Nanobody substitutions against a Photobacterium DUF3630 protein

The surface this nanobody covers is largely hydrophobic, formed by the target's C-terminal helix and tail, its N-terminus and a nearby loop. The target is a DUF3630 domain-containing protein from Photobacterium, possibly just one domain of it. All structures and outcomes here are computed by a model that predicts and rates the interface, and none has been tested in an experiment.

Target sequence: MLVEQRNFTLCGNQQGNACVRVIPTGKLEVIIADDESLCEAEFSQLWFNKAGMKTLLVCREQEQVCWQLDLTNKDAKELECLIESAQEEFEILMRAL

Starting nanobody: AVQLQASGGGFVQPGGSLRLSCAASGFTFGIEVMGWFRQAPGKEREFVSAIFIRGNAPYYADSVKGRFTISRDNSKNTVYLQMNSLRAEDTATYYCAALRRDPDTGELYAYWGQGTQVTVSS

Numbering runs sequentially along each chain and follows no antibody scheme. Substitutions are always in the binder, and each step is compared with the reference, the best design so far.

What happens when CDR3 receives Leu99Ala and Ala110Ser? The variant is a far better predicted binder and becomes the reference. Leu99 lies against target Leu93, Ala96 and Leu97, whereas alanine keeps only Ala96, and position 110 stays peripheral. Binder Val33 shifts from target Leu93 to Leu97, binder Glu32 and Leu108 gain target Leu93 and Ile92 respectively, and binder Arg54 leaves target Leu2. Less bulk may let the helix settle differently, though neither substitution is tested alone.

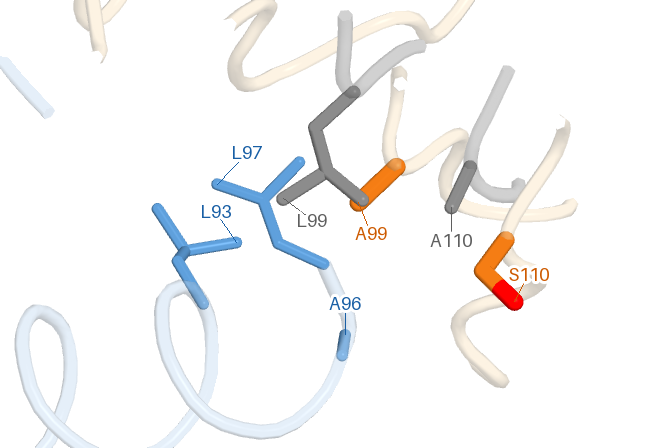
Leu99Ala and Ala110Ser beside target Leu93, Ala96 and Leu97, with old side chains gray, new ones orange and target residues blue. Each close-up shows one of several predicted models, with close polar atoms joined by dashes; a bond that most other predictions lack is treated as absent in the text.

How does Glu32Tyr in CDR1 fare with Tyr59Trp in CDR2? It scores far below the reference. Beforehand, Glu32 touches target Leu93 near the like-charged Glu89, and Tyr59 covers target Thr25, Phe90 and Met94. The variant cannot be placed reliably, so its contacts offer no explanation.

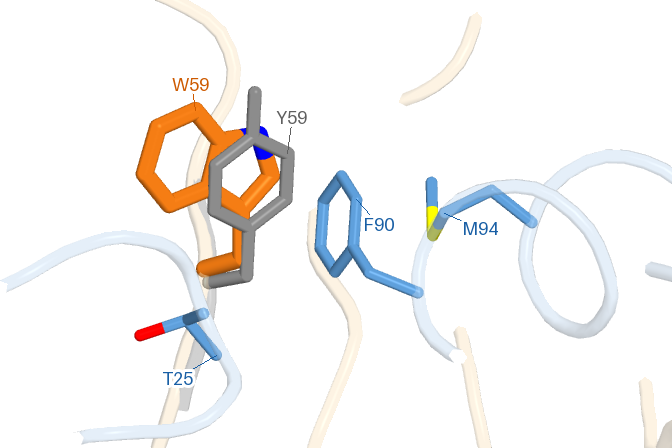
Tyr59Trp laid onto the reference pose, near target Thr25, Phe90 and Met94.

What about Gly55Thr with Tyr59Leu, both in CDR2? This is a much poorer predicted binder, with no dependable placement. In the reference, Gly55 forms a backbone hydrogen bond with target Met1. Branched threonine might crowd that spot, but the simultaneous loss of the ring at 59 clouds the cause.

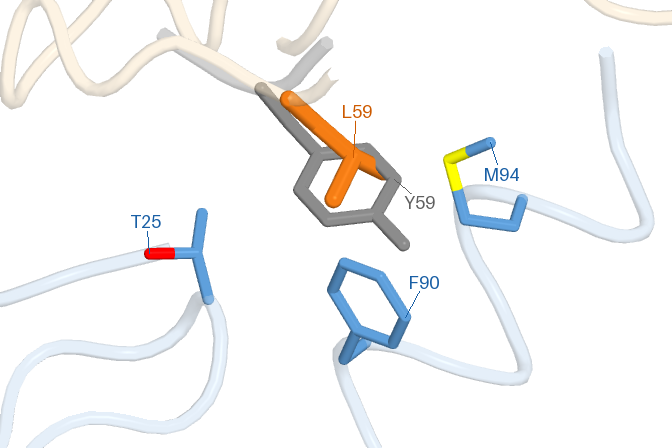
Tyr59Leu beside target Thr25, Phe90 and Met94.

What does Gly55Ala do by itself? It scores above the reference and is carried forward. The backbone bond to target Met1 persists, the new methyl group meets target Pro24, and binder Arg54 gains contact with target Met1. Alanine probably fills a small nonpolar space without disturbing the backbone pairing.

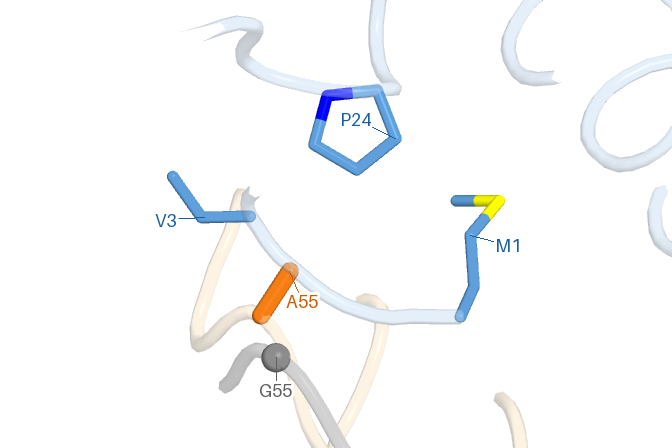
Gly55Ala beside target Met1, Val3 and Pro24.

How does Tyr59Trp perform alone? It scores about level with the reference and is not kept. Tryptophan retains target Phe90 and Met94 but gives up Thr25. This tolerance casts suspicion on Glu32Tyr in the earlier pair, although the reference has since changed.

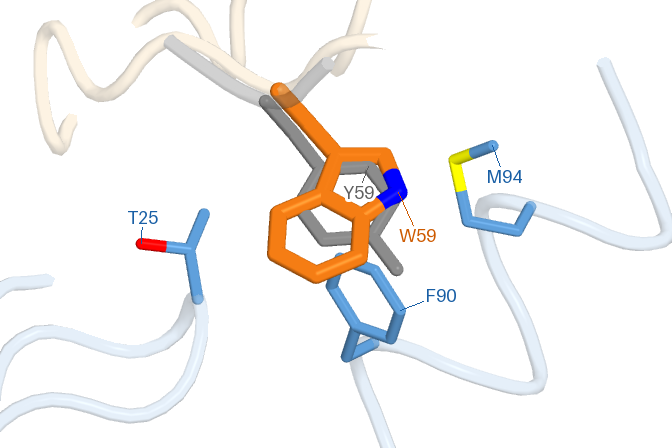
Tyr59Trp beside target Thr25, Phe90 and Met94.

Does Pro58Ala in CDR2 make a difference? Predicted binding is essentially unchanged, and the reference stays. Either residue only grazes target Thr25, suggesting that the proline ring adds little to the interface.

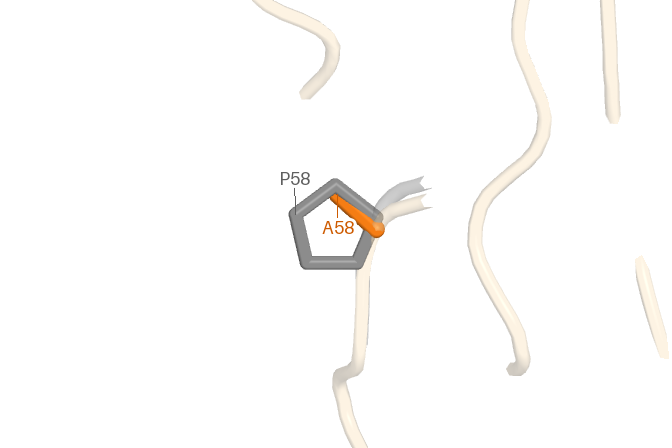
Pro58Ala, with no target residue near enough to draw.

What follows from combining Glu32Phe and Ala99Ile? The pair scores far below the reference and leaves the binding arrangement uncertain. In the reference, Glu32 now hydrogen-bonds to the backbone of target Met1 while touching Leu93, and binder Ala99 meets target Ala96. Phenylalanine cannot supply that side-chain bond and isoleucine restores bulk at 99, so either could be responsible.

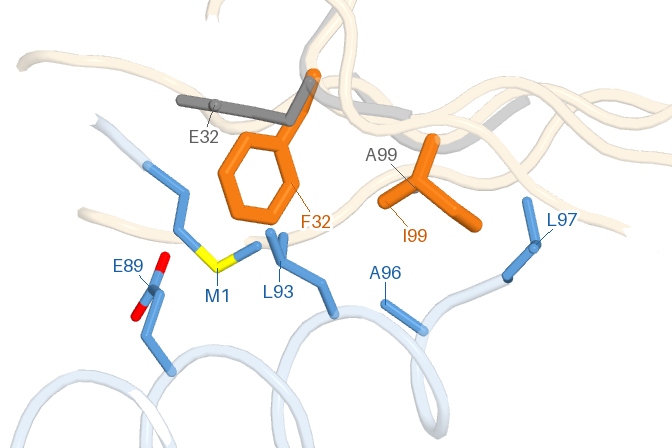
Glu32Phe and Ala99Ile laid onto the reference pose, near target Met1, Glu89, Leu93, Ala96 and Leu97.

Where does Ser110Arg leave the design? It scores about the same, so serine stays. Serine skims target Ala96, while the longer arginine rests against target Leu97. This added contact at the edge brings no evident gain.

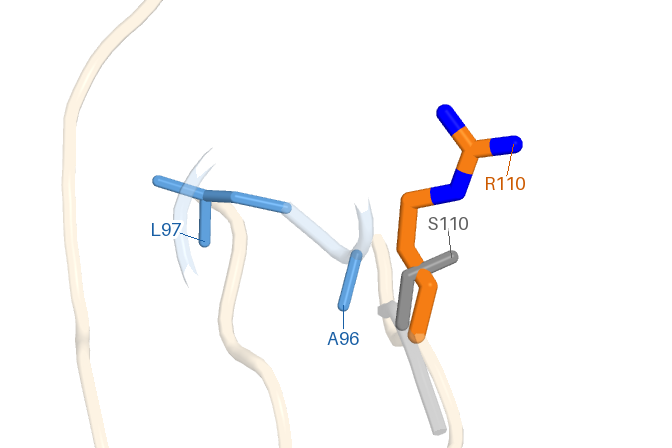
Ser110Arg beside target Ala96 and Leu97.

What is the effect of Phe52Gly in CDR2? The result is a far poorer predicted binder that cannot be positioned with confidence. Phe52 bridges target Met1, Thr25, Phe90, Leu93 and Met94. Removing the whole side chain probably leaves a gap in this hydrophobic patch and may loosen the binder loop.

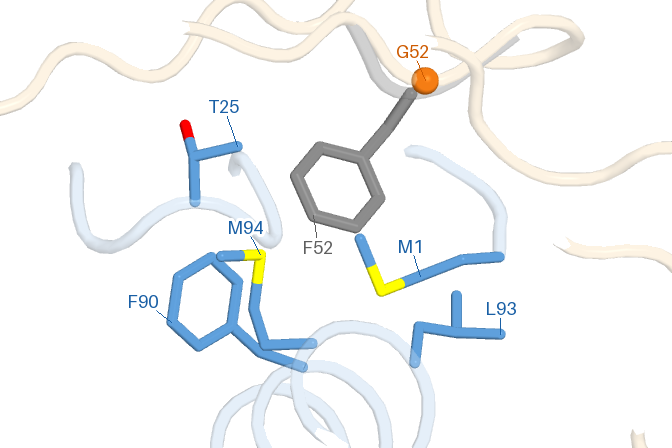
Phe52Gly laid onto the reference pose, among target Met1, Thr25, Phe90, Leu93 and Met94.

How does Val33Leu in CDR1 compare? It scores below the reference. Valine touches target Leu97, and leucine reaches Leu93 and Met94 as well. However, binder Phe52 loses target Met94 and binder Ala99 loses target Ala96, so the longer side chain seems to make its contacts at its neighbors' expense.

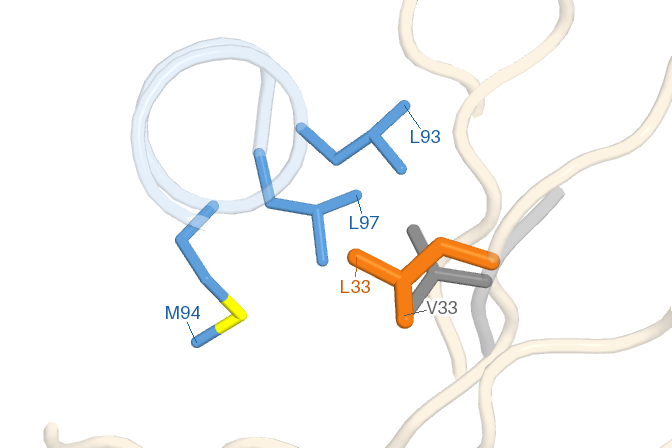
Val33Leu beside target Leu93, Met94 and Leu97.

What comes of Ala55Val together with Ala99Gly? The variant is a much poorer predicted binder, without a trustworthy pose. Valine may be too large where Ala55 meets target Met1 and Pro24, while glycine removes the methyl group facing target Ala96. This step cannot separate the two effects.

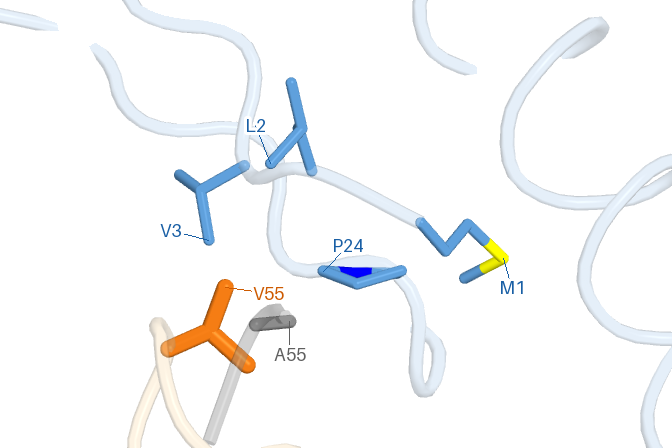
Ala55Val beside target Met1, Leu2, Val3 and Pro24.

And if CDR2 takes Arg54Ser and Pro58Ile? The design scores below the reference. Arginine lies along target Met1 and Leu2, which serine hardly reaches, and position 58 remains marginal. Binder Ala57 and Ser110 gain target Thr25 and Leu97 respectively, but binder Tyr59 loses target Met94. Reduced cover of the target's N-terminus is a plausible, unproven cause.

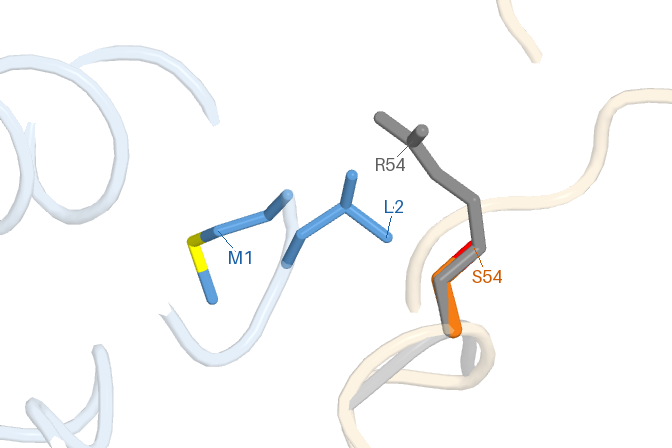
Arg54Ser beside target Met1 and Leu2.

How do Ala50Trp in CDR2 and Ala99Phe fare together? They score far below the reference, and no reliable complex emerges. Ala50 just brushes target Leu97, and binder Ala99 sits against target Ala96. Large rings at one or both positions may leave too little room for the end of the helix.

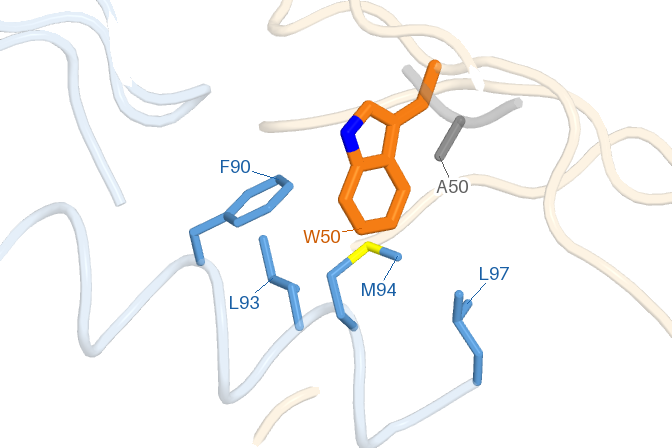
Ala50Trp beside target Phe90, Leu93, Met94 and Leu97.

What does Asn56Asp in CDR2 change? The variant is a comparable predicted binder and is not adopted. Neither residue makes lasting contact with the target, which may explain why the added negative charge matters little.

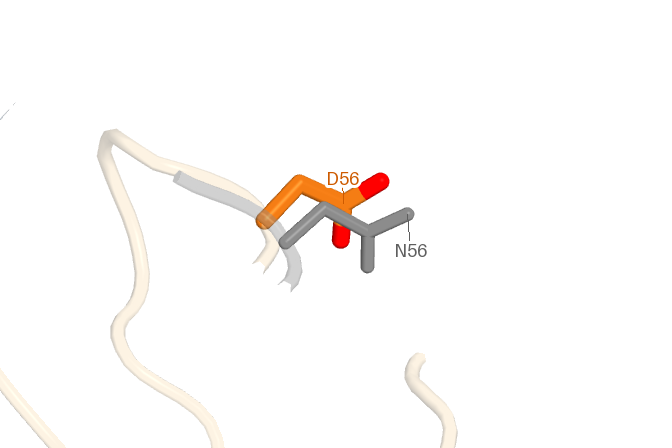
Asn56Asp, with no target residue close enough to show.

What happens with Tyr59Met plus Ala97Trp in CDR3? This step scores far below the reference and yields no credible placement. Methionine replaces the ring covering target Thr25, Phe90 and Met94. Binder Ala97 is only just in reach of target Leu97, and tryptophan there might obstruct the target's tail or distort the nanobody, though its share is unknown.

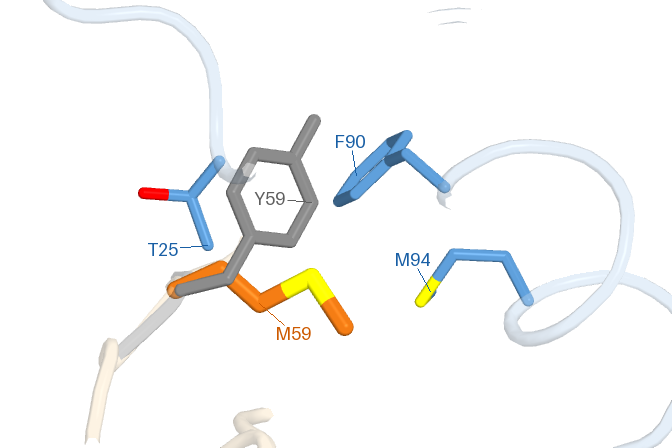
Tyr59Met laid onto the reference pose, near target Thr25, Phe90 and Met94.

How does the design respond to Phe52Ile with Arg54Ile? It is a poorer predicted binder. Ile52 keeps target Met1, Thr25 and Phe90 but loses Leu93 and Met94, while binder Ile54 holds only target Leu2. Binder Ala50 replaces Tyr59 against target Met94, binder Ser110 gains target Leu97, and binder Ala99 leaves target Ala96. These shifts do not single out a cause.

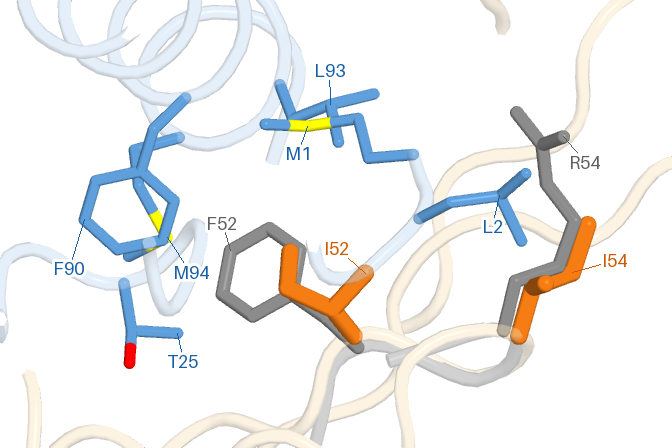
Phe52Ile and Arg54Ile among target Met1, Leu2, Thr25, Phe90, Leu93 and Met94.

What results from Phe52Val with Tyr59Thr? The pair scores about even with the reference, which stays. Both smaller residues keep target Thr25 and Phe90 and shed their other contacts, while binder Arg54 loses target Met1 and binder Ala99 loses target Ala96. Binder Ala50 now meets target Met94, and binder Ala57 meets target Pro24 and Thr25, a repacking that may offset the missing rings.

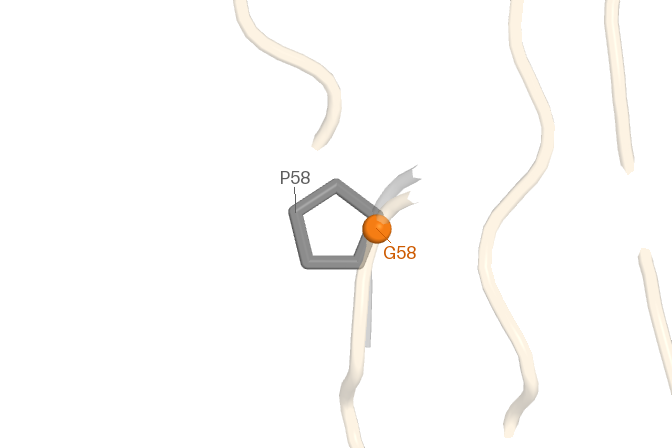
Pro58Gly, a separate substitution, with no target residue close enough to draw.



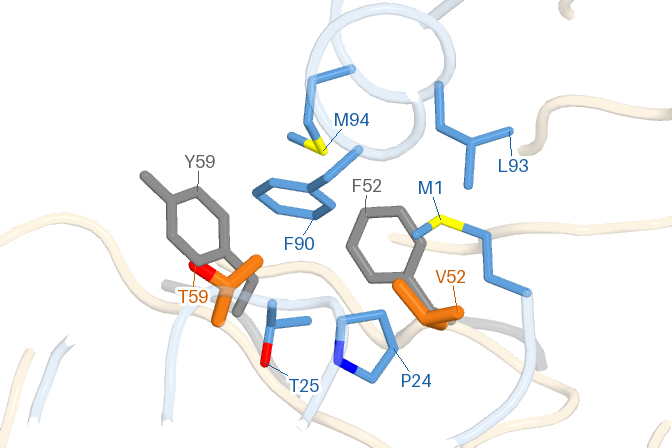
Phe52Val and Tyr59Thr among target Met1, Pro24, Thr25, Phe90, Leu93 and Met94.

What does Pro58Gly, the step tried just before that pair, do by itself? It too scores level with the reference and is not kept. Like proline and alanine, glycine only skims target Thr25.

The best design overall carries Gly55Ala, Leu99Ala and Ala110Ser. It is a far better predicted binder than the start, and its interface is modelled with moderate confidence.

Final nanobody: AVQLQASGGGFVQPGGSLRLSCAASGFTFGIEVMGWFRQAPGKEREFVSAIFIRANAPYYADSVKGRFTISRDNSKNTVYLQMNSLRAEDTATYYCAAARRDPDTGELYSYWGQGTQVTVSS

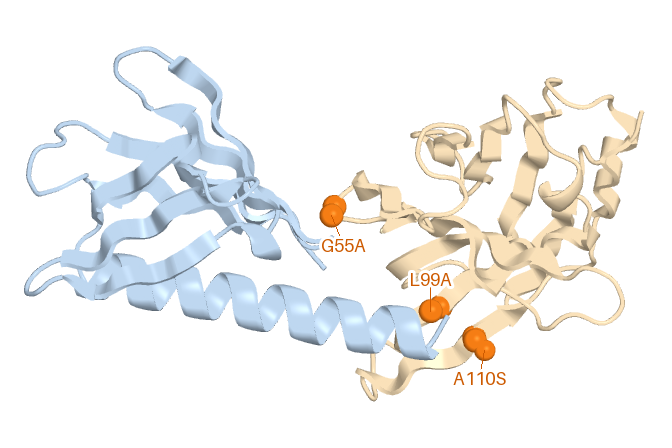
The final complex, with the target pale blue, the binder pale orange and side chains that differ from the start as orange spheres.

The predictions favor a closely fitted hydrophobic surface. Binder Val33, Phe37, Phe47, Ala99 and Leu108 surround target Leu93, Met94, Ala96 and Leu97, while binder Arg101 forms a salt bridge with target Glu89. Binder Phe52 and Tyr59 span the target's loop and helix. Valine and threonine together can stand in for them, but glycine at 52 is strongly disfavored. At the target's N-terminus, the favored binder has a hydrogen-bonding glutamate at 32, a long arginine at 54 and alanine at 55, although 32 and 54 are never changed alone.

Binder positions 56, 58 and 110 tolerate the single substitutions tried. The predictions argue against lengthening Val33 and, on the weaker evidence of paired substitutions, against aromatic rings at 32, branched side chains at 55, and bulk at binder positions 50, 97 and 99, where small residues appear to leave room for the target's helix and tail.